Biochemist: The target is a bacterial phenylalanine-4-hydroxylase: MEPDVFHDVFGHVPLLFDQVFADYLQQYGLGGPKAIAHDAVDILARLYWYMVEFGLIMTEDGVKAYGAGMLSSFGETQYSVDDPTPNRISFDLERVMRTRYWIDRYQSTYFVLPSFEKLFRDSIDTDFGPLYEKLKALEPYAPDAVLATDHVIHRGVGITGA

The starting design is a 79-residue minibinder: SRSARLRRMIRDSKNGLRLLKRHLGHLEEHGRRMPGLLRDPNSQKIVRAQREGIRLLKESIEELKRELVEAEIEEGILQ

Where do they meet?

Structural biologist: On a mostly helical target surface, where Phe17, Ile36, Tyr48 and Trp49 offer hydrophobic packing and Asp23, Asp39, Asp42 and Glu53 bring negative charge. The binder mainly uses its first and third helices. All structures and binding outcomes here are computed predictions, not measurements.

Biochemist: Is the first candidate, L19F/H30D, deleterious to binding?

Structural biologist: Yes, severely so in the prediction, and the start remains the current lead. Binder Leu19 rests against target Tyr48 and Trp49, while binder His30 hydrogen-bonds to target Ser72 and the Ala68 backbone. The candidate cannot be placed reliably, so its contacts are unknown, and neither substitution can be singled out.

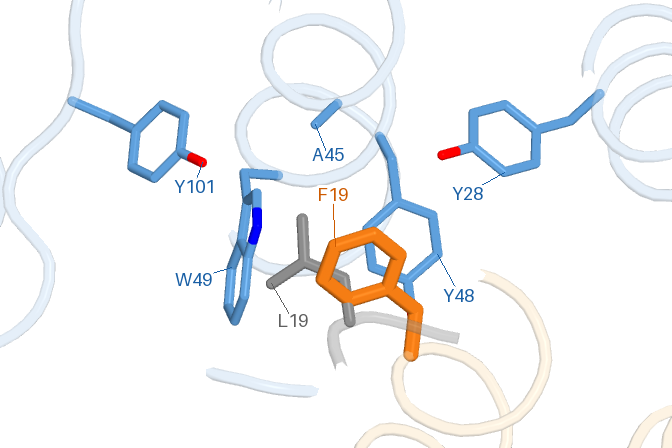
L19F near target Tyr48 and Trp49, with the old side chain gray, the new one orange and target residues blue. In every panel, a dashed line is a polar contact in that particular model; the text follows the consensus of the predictions, so the two can differ.

Biochemist: Suppose M34N/S43Y were introduced. What would happen to binding?

Structural biologist: It is predicted to improve, and this becomes the current lead. Binder loop residue 34 trades target Phe6 for Phe10. On the third helix, Tyr43 lies against target Phe17, which serine only grazed. Binder His30 and Asn42 gain packing, though Arg8 loses its salt bridge to target Asp39. Covering Phe17 may help, but the two substitutions are not separated here.

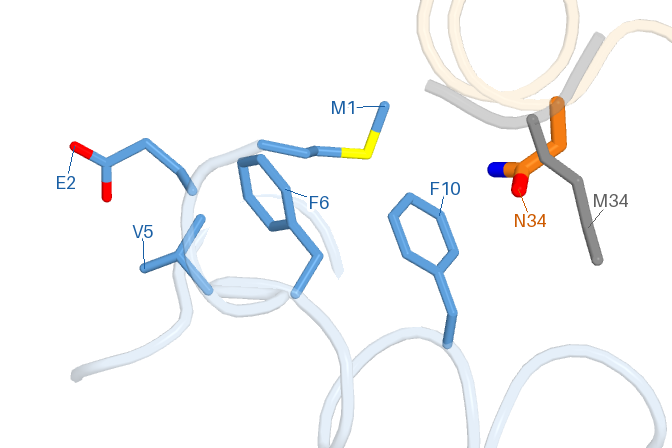
M34N with target Phe6 and Phe10.

Biochemist: How would you categorise D12R: affinity-enhancing, reducing or neutral?

Structural biologist: Affinity-reducing, by prediction, so it is dropped. Asp12, on the binder's first helix, sits near the like charges of target Asp39 and Asp42. Arginine forms a salt bridge with Asp39, which looks favorable, so the contacts do not explain the decline.

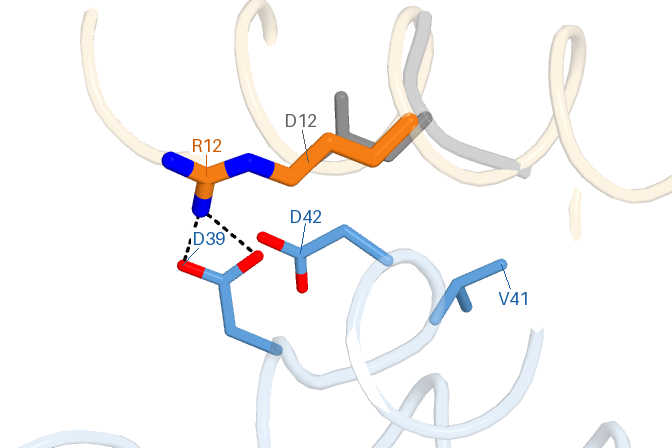
D12R with target Asp39, Val41 and Asp42.

Biochemist: After N34D, does the binder hold on more or less avidly?

Structural biologist: Apparently neither; modelled binding looks unchanged, and Asn34 stays. Aspartate gives up the loop's contact with target Phe10, while binder Arg8 regains its bridge to target Asp39. That loop contact seems dispensable.

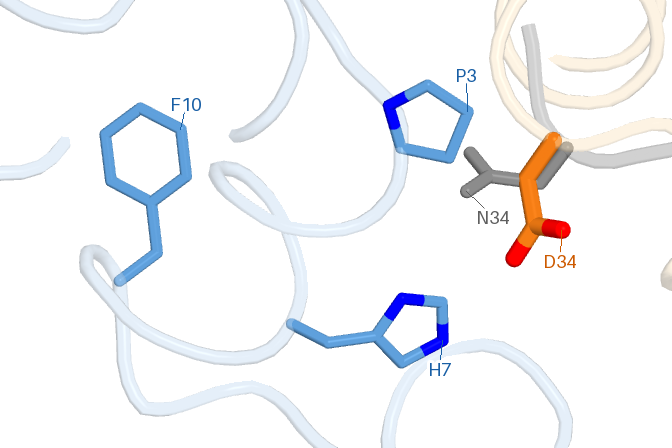
N34D with target Pro3, His7 and Phe10.

Biochemist: Is N42L neutral as far as binding goes?

Structural biologist: No, it is predicted to be detrimental, and is set aside. Asn42, on the binder's third helix, hydrogen-bonds to the backbone of target Phe17. Leucine still touches that stretch, but its side chain cannot make the bond, which probably accounts for the loss.

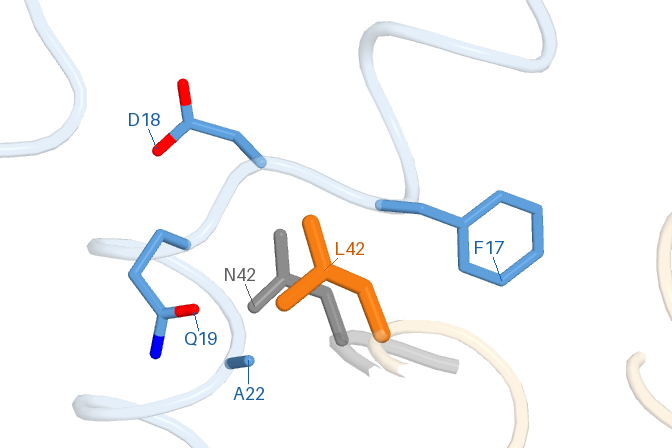
N42L with target Phe17, Asp18, Gln19 and Ala22.

Biochemist: Does H23I harm binding?

Structural biologist: No, the predicted advantage is large, making this the current lead. His23, on the binder's first helix, hydrogen-bonds to target Tyr48 and nestles among Tyr48, Val52 and Glu53. Isoleucine keeps those neighbors without the bond, and binder Arg22 gains contact with target Glu53. The site likely prefers a nonpolar side chain, which is cheaper to strip of water than histidine.

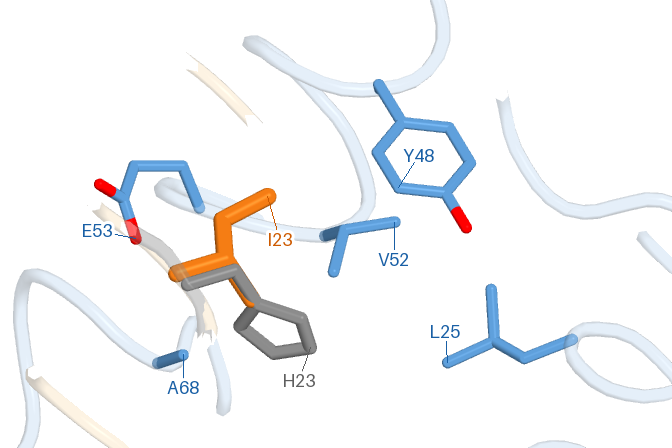
H23I with target Tyr48, Val52 and Glu53.

Biochemist: What would happen with G16F?

Structural biologist: Binding is expected to improve, and the substitution joins the current lead. Gly16, on the binder's first helix, hardly reaches target Leu30 and Val41. Phenylalanine settles against target Val41, Leu44, Ala45 and Tyr48, while binder Leu56 picks up target Pro33. The ring plausibly fills a vacant hydrophobic hollow.

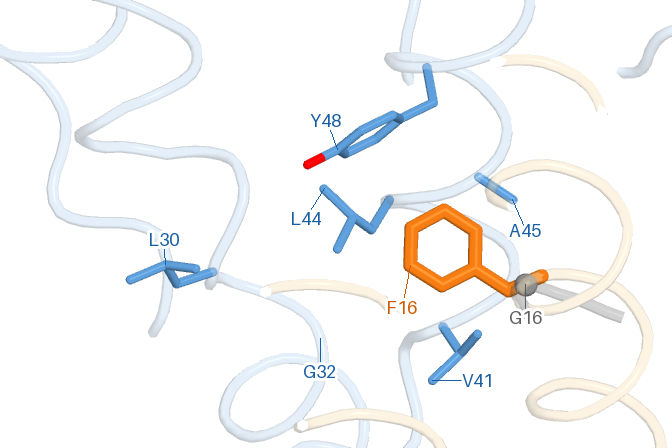
G16F with target Val41, Leu44, Ala45 and Tyr48.

Biochemist: Which affinity category does L64Y fall into?

Structural biologist: Affinity-reducing, as computed, so Leu64 stays. Both side chains meet target Ile36 from the binder's third helix. Tyrosine is bulkier and more polar, but the unchanged contact offers no clear explanation.

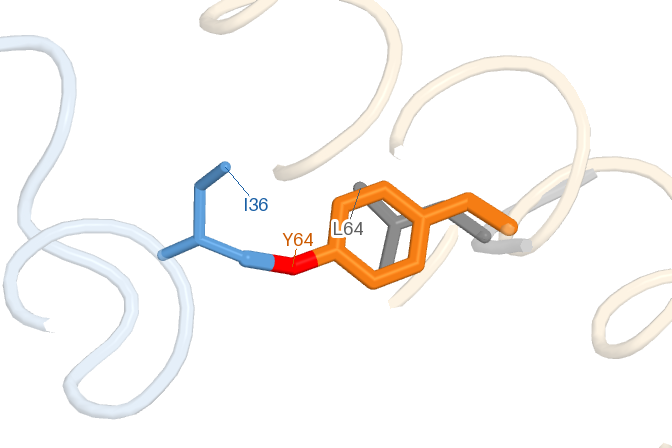
L64Y with target Ile36.

Biochemist: Is binding more or less avid after F16A?

Structural biologist: Less avid, the prediction suggests, so Phe16 is retained. Alanine only brushes target Val41 and abandons the rest of the hollow. Binder Arg8 loses its bridge to target Asp39, present in the current lead, and binder Arg22 its packing against target Glu53. Since alanine favors helices, phenylalanine's benefit probably comes from filling space more than from stiffening the helix.

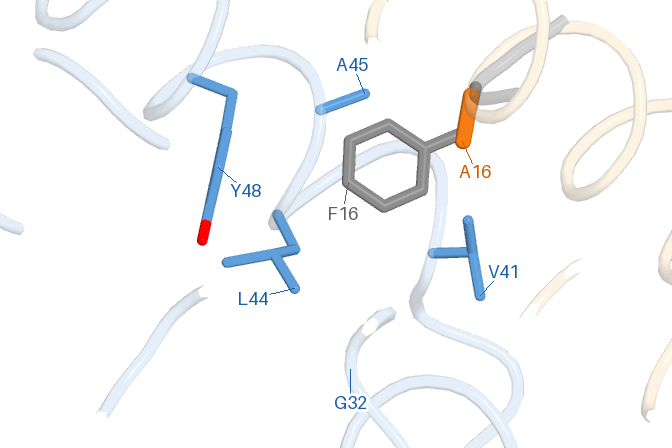
F16A with target Val41, Leu44, Ala45 and Tyr48.

Biochemist: Is E52I a neutral change?

Structural biologist: Yes, neutral in the prediction, and it is not carried forward. Glu52, on the binder's third helix, already leans on target Leu30. Isoleucine does the same and finds no additional partner.

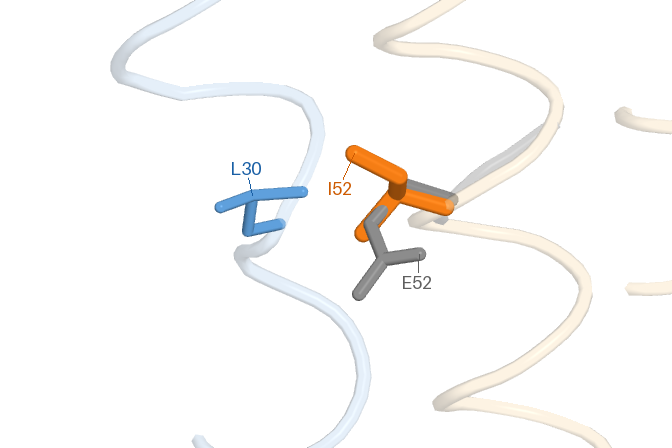
E52I with target Leu30.

Biochemist: Is R8K/S13A deleterious?

Structural biologist: No, predicted binding is about the same, and the current lead stands. On the binder's first helix, lysine preserves arginine's positive charge and its bridge to target Asp39. Ala13 contacts target Ile36, which serine scarcely reached, but the pair brings no evident gain.

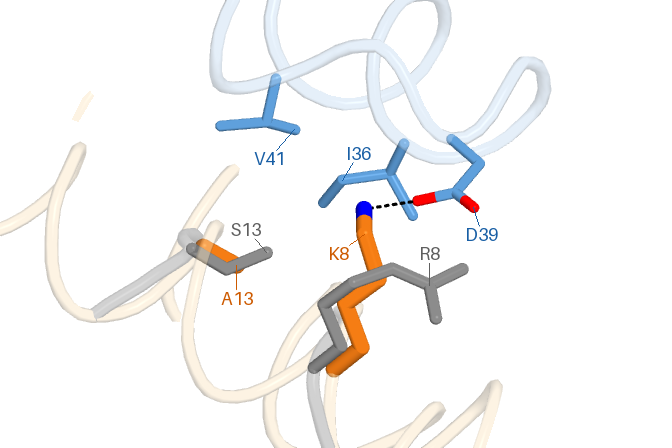
R8K/S13A with target Ile36, Asp39 and Val41.

Biochemist: Suppose the binder carried M9W. What then?

Structural biologist: Binding is predicted to weaken, so Met9 stays. From the first helix, methionine lies across target Ile36 and Asp39. Tryptophan adds a hydrogen bond to Asp39 but loses Ile36, suggesting that the flexible chain's nonpolar fit is worth more.

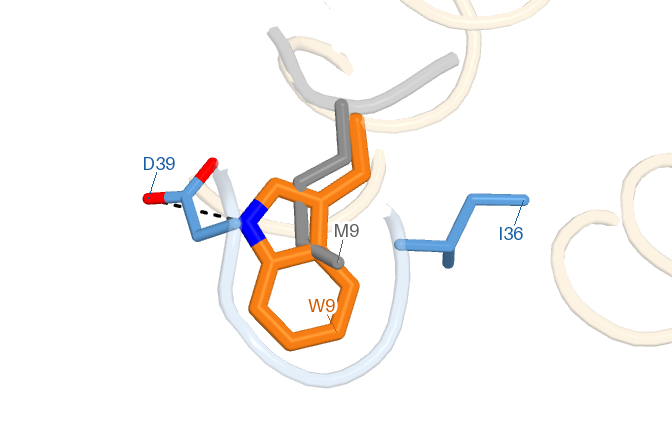
M9W with target Ile36 and Asp39.

Biochemist: How would you classify I46V/A49V?

Structural biologist: Affinity-neutral, as modelled, and neither is adopted. On the binder's third helix, Val46 keeps isoleucine's contacts with target Phe17, Ala22 and Leu25. Val49 extends alanine's reach from target Leu25 to Gln26 and Gly29 as well. Meanwhile, binder Asn42 and Leu56 lose target Asp18 and Pro33, respectively, so gains and losses may cancel.

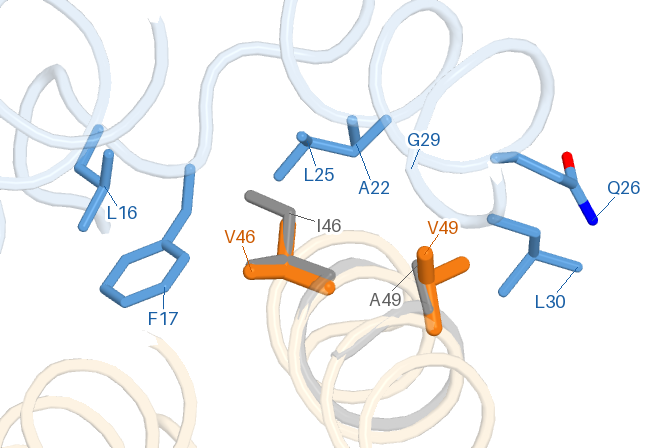
I46V/A49V with target Phe17, Ala22, Leu25, Gln26 and Gly29.

Biochemist: Does Y43E make binding more or less avid?

Structural biologist: Apparently neither, by prediction, so Tyr43 remains. Glutamate still touches target Phe17, although binder Leu37 loses that residue and binder Leu57 loses target Ile36. An aromatic ring seems unnecessary at binder position 43, which cautions against crediting it with the earlier paired gain.

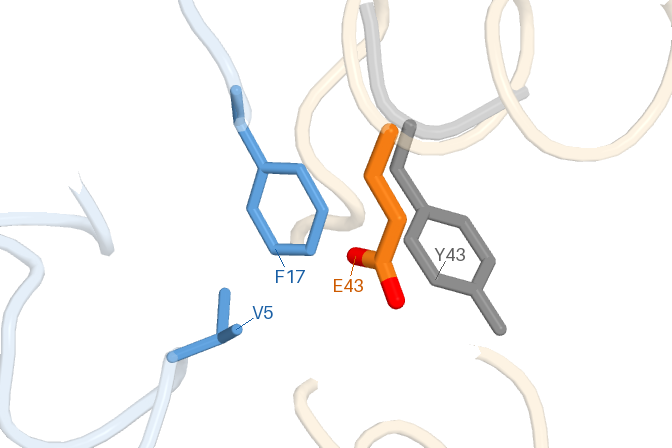
Y43E with target Val5 and Phe17.

Biochemist: Is D12E neutral for binding?

Structural biologist: Yes, it is computed to be neutral, and binder Asp12 is kept. Glutamate is longer but leaves the same negative charge near target Asp39 and Asp42. Both acids thus fare better here than simple charge matching would suggest.

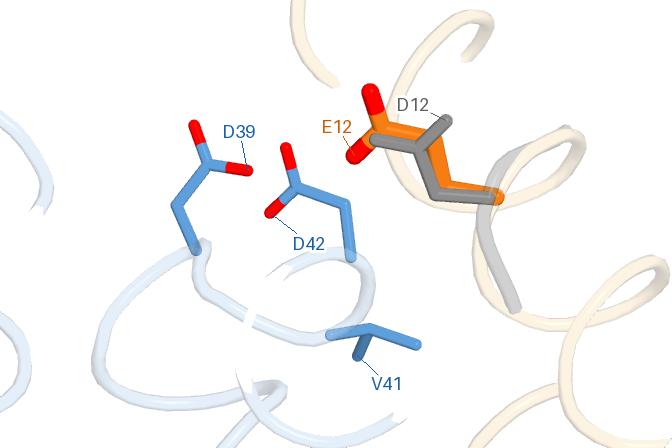
D12E with target Asp39, Val41 and Asp42.

Biochemist: Which candidate ranks best overall?

Structural biologist: The one carrying G16F/H23I/M34N/S43Y. Its predicted binding is far better than the start's, with a confidently modelled interface: SRSARLRRMIRDSKNFLRLLKRILGHLEEHGRRNPGLLRDPNYQKIVRAQREGIRLLKESIEELKRELVEAEIEEGILQ

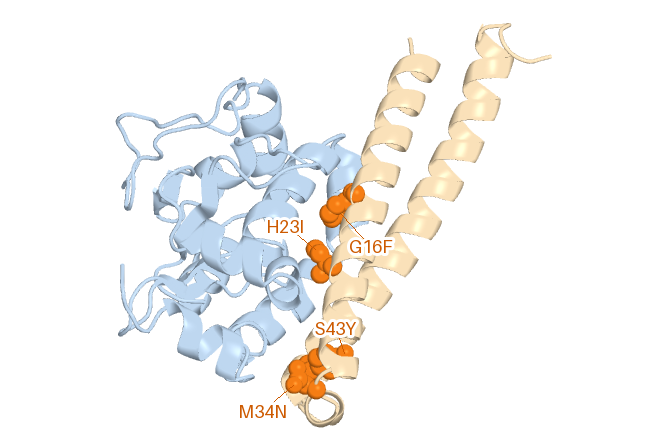
The final complex, with the target pale blue, the binder pale orange and the G16F/H23I/M34N/S43Y side chains as orange spheres.

Biochemist: So what does this target want from a binder?

Structural biologist: The predictions favor a hydrophobic first-helix face around target Tyr48: isoleucine at binder position 23 and a large nonpolar group such as phenylalanine at 16, with Leu19 between them. Near target Phe17, they favor binder Asn42 with its hydrogen bond to the backbone. Near target Ile36, they prefer binder Met9 and Leu64 to the bulkier aromatics tried there.

Binder positions 8, 13, 34, 43, 46, 49 and 52 appear more forgiving, though some were varied only in pairs, and 12 accepts either acid. The predictions argue against a tiny side chain at 16, leucine at 42, the L19F/H30D combination, and arginine at 12, however attractive its salt bridge looks.